The target was the bacterial GlcG protein.

Target sequence: MTELTLAKANAIIATAFELGGKSNFKPLGIAVLDAGGHLLAFQRQDGSPFIRAEVASGKAYGALAVGSSSRALGVAAVERPHFFQGLSAVSGGKIVPVPGGVLIRNKDGAVLGAVGISGDTSDNDELAAMAGIESAGFVAKV

Starting minibinder sequence: MTKAEKIEQFMAYFKVLEETQSDQSQQALARFFGRNLGDNERARRMLIRYLWAIHTSEDRARIIALIREAAREVREALEQ

Every structure and binding outcome described here came from computational prediction, not from measurement.

## Mutant 1: R49→V and H55→F

Both mutations were on helix 3 of the binder. R49 hydrogen-bonded to the target backbone at L64 and A65 and lay against V66, while H55 touched the target's A76, R80 and F83 and hydrogen-bonded to R80. The mutant was predicted to bind much more weakly than the starting design, which remained the current lead. It could not be placed reliably on the target. Losing polar groups was a plausible cause, but the pair did not separate the two effects.

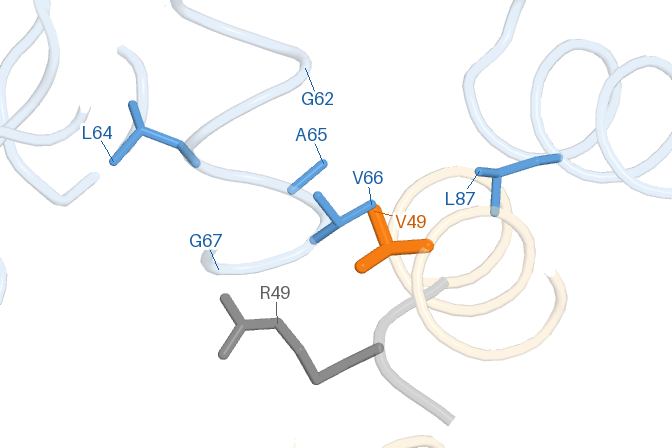
R49→V overlaid on the starting pose near target L64, A65 and V66, with the old side chain gray, the new one orange and target residues blue. These views use one predicted model apiece and draw its polar contacts as dashes; the description keeps to bonds found in a majority of the models.

## Mutant 2: G34→K and R49→F

Binder G34, on helix 2, only grazed the target's A89 and V90, whereas R49 bonded to the target backbone at L64 and A65. The modelled interaction got far weaker, leaving no trustworthy pose. Phenylalanine cannot replace arginine's hydrogen bonds, and lysine may have added unwelcome bulk and charge beside a nonpolar patch. Either could have been responsible.

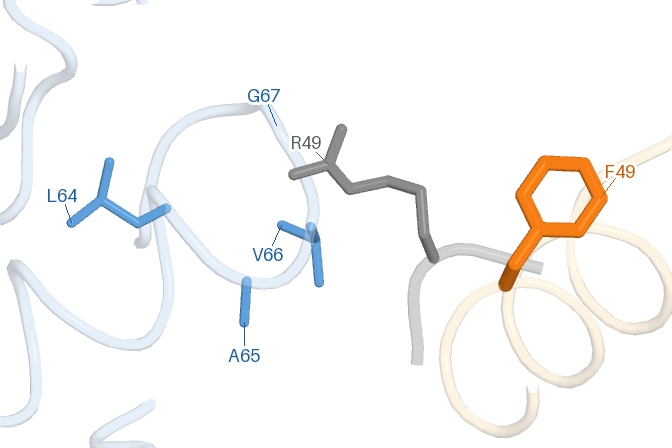
R49→F superimposed on the starting pose beside target L64, A65, V66 and G67.

## Mutant 3: L47→K

L47, on binder helix 3, rested against the target's V90. Lysine here was predicted to impair binding severely. No dependable complex emerged, but the likely problem was a charged group replacing one partner in a hydrophobic contact. Burying a charge is costly unless something compensates for the water it loses.

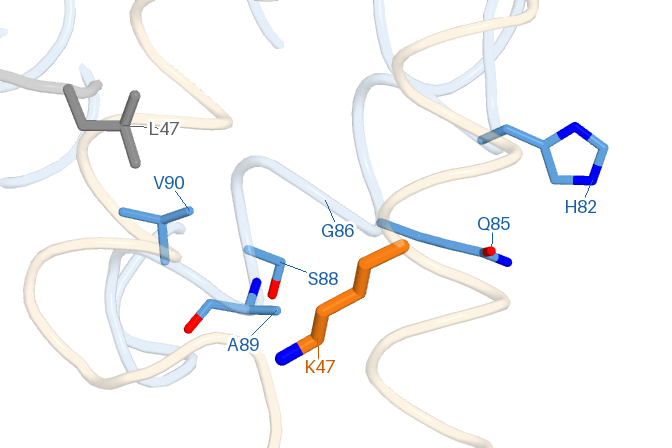
L47→K laid over the starting pose, with target G86, A89 and V90.

## Mutant 4: Q26→A and I48→L

In the binder, Q26 on helix 2 touched target F83, and I48 on helix 3 sat among target A65, L87, V90 and S91. This double mutant was a poorer predicted binder than the current lead, and its placement was uncertain. Alanine may have been too short to reach F83, although the altered branching at position 48 could not be judged separately here.

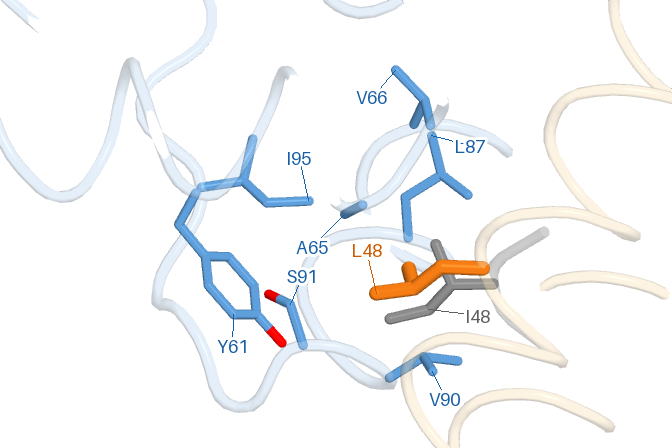
I48→L among target A65, L87, V90 and S91.

## Mutant 5: H55→F

This time binder H55, which contacted target A76 and F83 and hydrogen-bonded to R80, was changed alone. The mutation was predicted to be very harmful, and no reliable pose was found. Phenylalanine keeps a flat ring but has no polar atoms on it, suggesting that a ring alone was insufficient beside the target's R80.

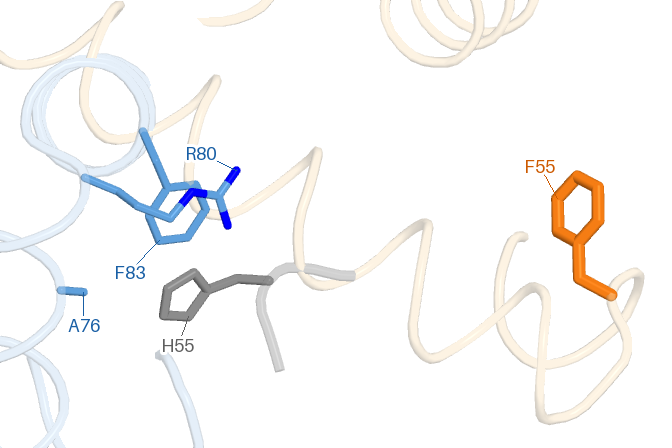
H55→F overlaid on the starting pose next to target A76, R80 and F83.

## Mutant 6: R44→P

Binder R44, on helix 3, lay along the target's V90 and S91 and hydrogen-bonded to the V90 backbone. With proline there, the design was predicted to bind far more weakly. Its new contacts could not be established. Proline cannot make that side-chain bond and also lacks the backbone NH used within a helix, so both the contact and the local fold may have suffered.

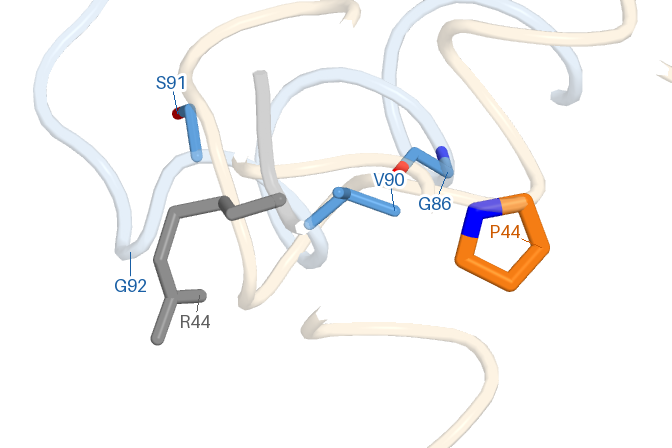
R44→P placed on the starting pose near target V90, S91 and G92.

## Mutant 7: A30→G

A30, on binder helix 2, sat against G86 in a target helix. Removing its methyl group was predicted to improve binding greatly, and this mutant became the current lead.

G30 only brushed target G86, A89 and V90, but contacts appeared elsewhere: binder D23 now packed against target H82 and F83, and binder Q27 against target Q85. Glycine usually costs helix stability, yet it lets helices approach closely. The methyl group may have been a spacer that kept neighboring residues from settling onto the target.

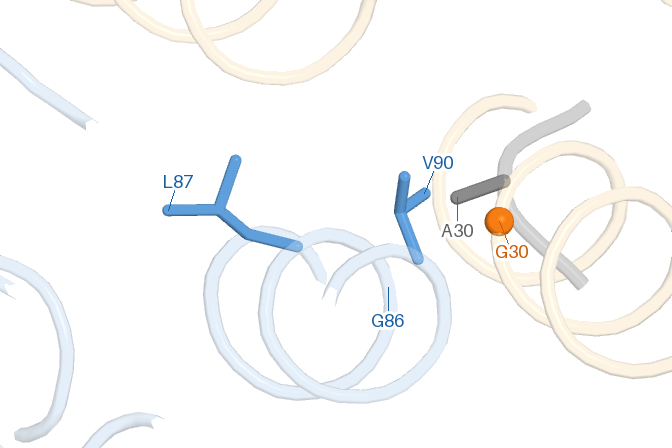
A30→G with target G86, L87 and V90.

## Mutant 8: L47→K

Binder L47, the neighbor of target V90, was again replaced by lysine, now with G30 present. Relative to the current lead, the modelled interaction became much weaker, with no credible pose. The same result in two backgrounds supported the idea that V90 needed a nonpolar partner here.

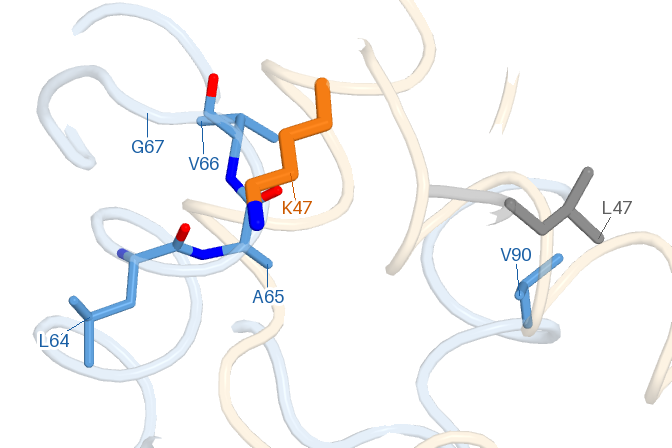
L47→K superimposed on the current lead's pose, with target A65, V66 and V90.

## Mutant 9: R49→I

This mutation changed only binder R49, which touched target V66 and bonded to the backbone of L64 and A65. The result was a far poorer predicted binder. I49 scarcely reached target A65. The packing of binder D23 and Q27 against target F83 and G86, respectively, also disappeared, as did a salt bridge from binder E41 to target K94. Arginine's reach and hydrogen bonds probably helped position the whole binder.

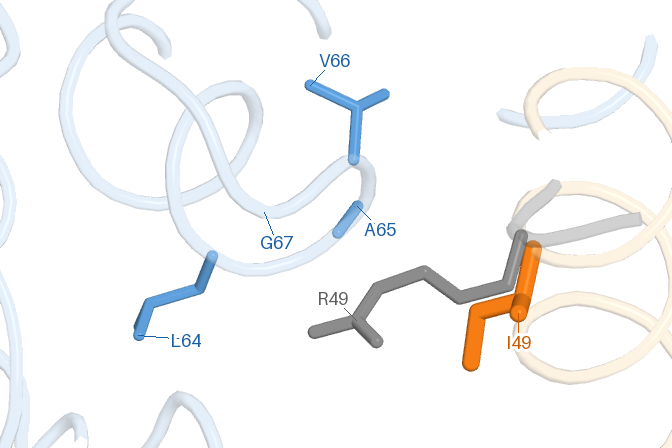
R49→I beside target L64, A65, V66 and G67.

## Mutant 10: I48→L and H55→Y

In the current lead, I48 nestled among target A65, L87, V90 and S91, while H55 touched target R80 and F83 and hydrogen-bonded to R80. The double mutant was predicted to bind more tightly, so both mutations were carried forward alongside G30.

L48 kept the same neighbors. Y55 packed against target A76, R80 and F83 without the histidine's hydrogen bonding, and binder W52 gained contact with target S68. Target K94 lost both its salt bridge to binder E41 and a close, like-charge approach from binder R44. Tyrosine's larger ring may have covered its patch better, but neither mutation could be credited alone.

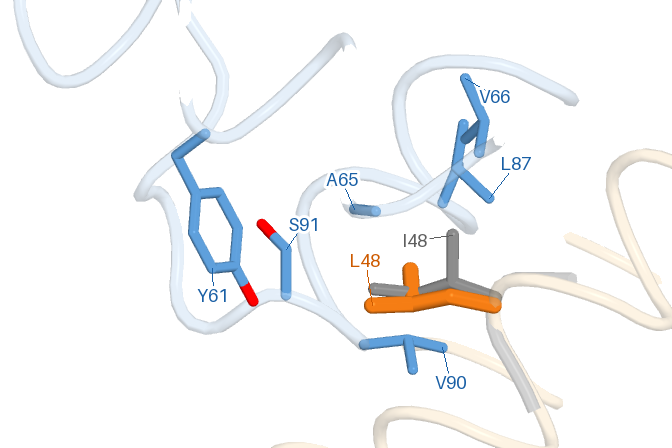
I48→L with target Y61, A65, L87, V90 and S91.

## Mutant 11: R44→L

Binder R44 lay against target V90 and S91 and hydrogen-bonded to the backbone of both. Leucine was predicted to be strongly harmful, and the binder had no well-defined placement. Since leucine suits helices, helix disruption was unlikely to explain both this result and the proline one. The shared loss of arginine's long, hydrogen-bonding side chain was a simpler explanation.

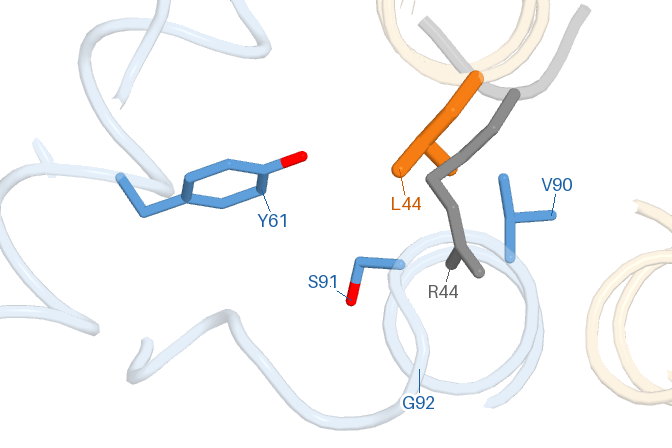
R44→L near target Y61, V90, S91 and G92.

## Mutant 12: W52→S

W52, on binder helix 3, spread across the target's V66, S68, A72, L73, A76, F83 and L87. Shrinking it to serine made the modelled interaction far weaker.

S52 still touched target V66 and formed hydrogen bonds to the backbone of A65 and V66. Binder R45 picked up contacts with target H38, while binder R49 lost its packing against V66. The new polar contacts apparently could not repay the loss of a large ring covering a mostly hydrophobic surface.

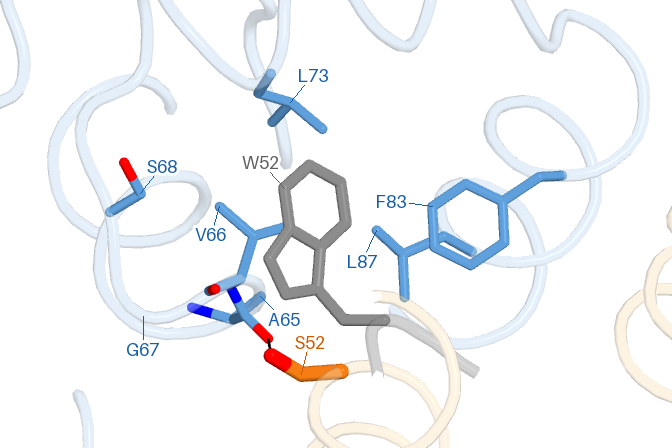
W52→S with target A65, V66, S68, L73, F83 and L87.

## Mutant 13: D23→T

D23, on binder helix 2, formed a salt bridge with target R80 and also touched H82 and F83. The threonine mutant was predicted to bind more weakly than the current lead. T23 retained only the H82 contact, and packing was lost between binder Q24 and target H82, and between binder W52 and target L87. Removing the negative charge that paired with R80 was the likeliest cause.

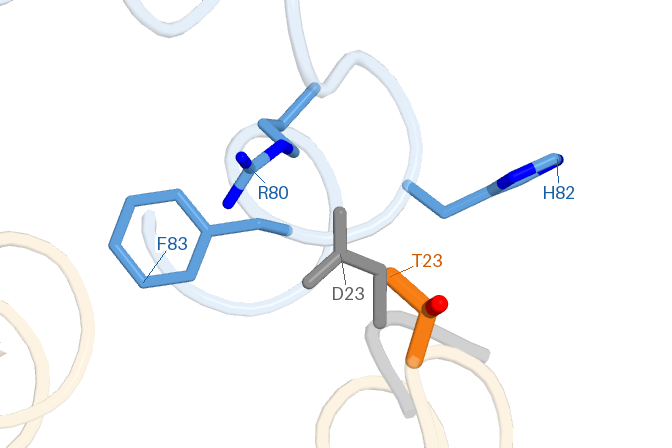
D23→T next to target R80, H82 and F83.

## Mutant 14: R49→L

Binder R49 still touched target V66 and bonded to the backbone of L64 and A65. Leucine was predicted to impair binding greatly and gave no dependable pose. Valine, phenylalanine, isoleucine and leucine had now all fared badly here, the last two as single mutations. That pattern suggested that hydrophobic bulk could not replace a long, polar side chain.

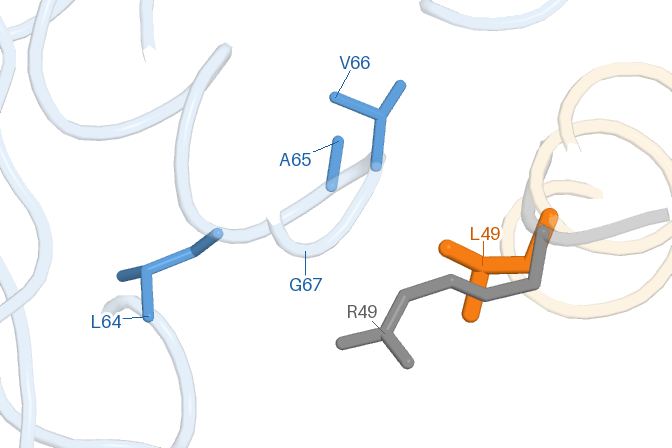
R49→L overlaid on the current lead's pose near target L64, A65 and V66.

## Mutant 15: Y55→F

Binder Y55 rested against target A76, R80 and F83, and this mutation removed only its hydroxyl group. The mutant was a much poorer predicted binder and could not be positioned with confidence. The contacts did not explain so large an effect, because Y55 had shown no hydrogen bond to the target. Still, phenylalanine lost to both histidine and tyrosine, which hinted that the ring needed some polarity.

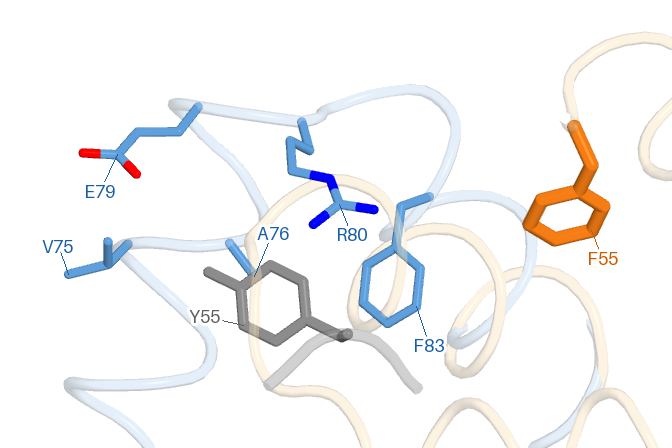
Y55→F laid over the current lead's pose, with target A76, E79, R80 and F83.

## Mutant 16: Q26→V

Binder Q26 touched the target's F83 and G86. With valine in its place, the modelled interaction got stronger, and the mutant became the current lead.

V26 contacted only F83, while binder Q27 lost its contact with target G86 and binder W52 its contact with target F83. The contacts therefore did not account for the gain. A compact hydrophobic side chain may have suited the F83 ring better than glutamine, while offering more surface than the alanine tried in a double mutant.

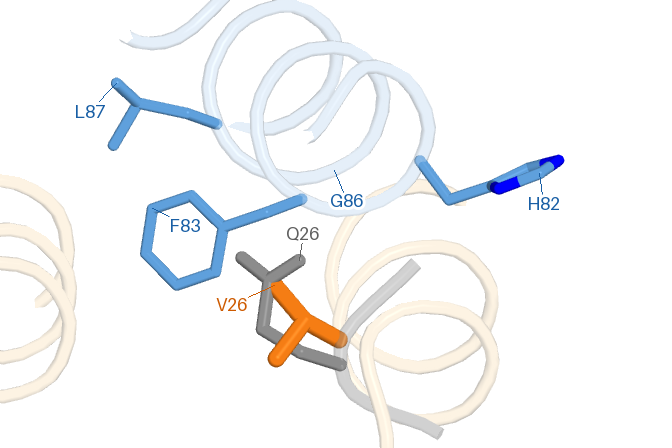
Q26→V beside target H82, F83, G86 and L87.

## What the predictions favored

The best design was mutant 16, which carried Q26→V, A30→G, I48→L and H55→Y and was predicted to bind far more tightly than the start, with a confidently modelled interface.

Final sequence: MTKAEKIEQFMAYFKVLEETQSDQSVQALGRFFGRNLGDNERARRMLLRYLWAIYTSEDRARIIALIREAAREVREALEQ

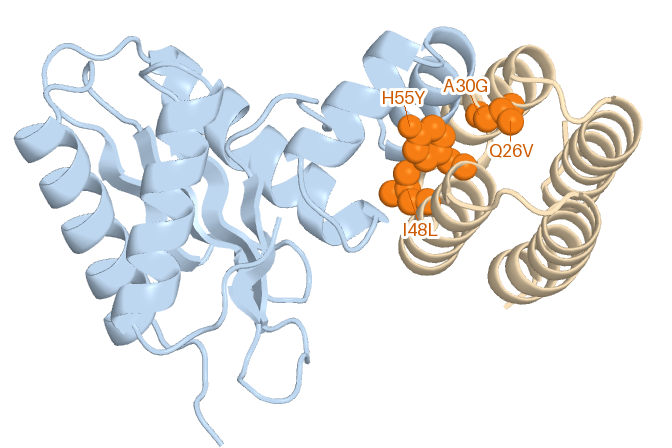
The final complex, with the target pale blue, the binder pale orange and side chains that differ from the start as orange spheres.

The predictions favored a hydrophobic center on binder helix 3. L47, L48 and the untested L51 covered the target's L87 and V90 region, and the large W52 ring spanned V66, L73 and A76. Around this center, they favored arginines at binder positions 44 and 49, probably for reaching the target backbone, although R49 showed only its V66 contact in the final model. Binder position 55 did best with a ring bearing a polar group, with tyrosine retained together with L48.

On binder helix 2, the predictions favored aspartate at 23 opposite target R80, valine at 26 against target F83, and glycine at 30 facing target G86. They disfavored lysine at binder position 47, nonpolar replacements at 44 or 49, serine at 52, phenylalanine at 55 and neutral threonine at 23.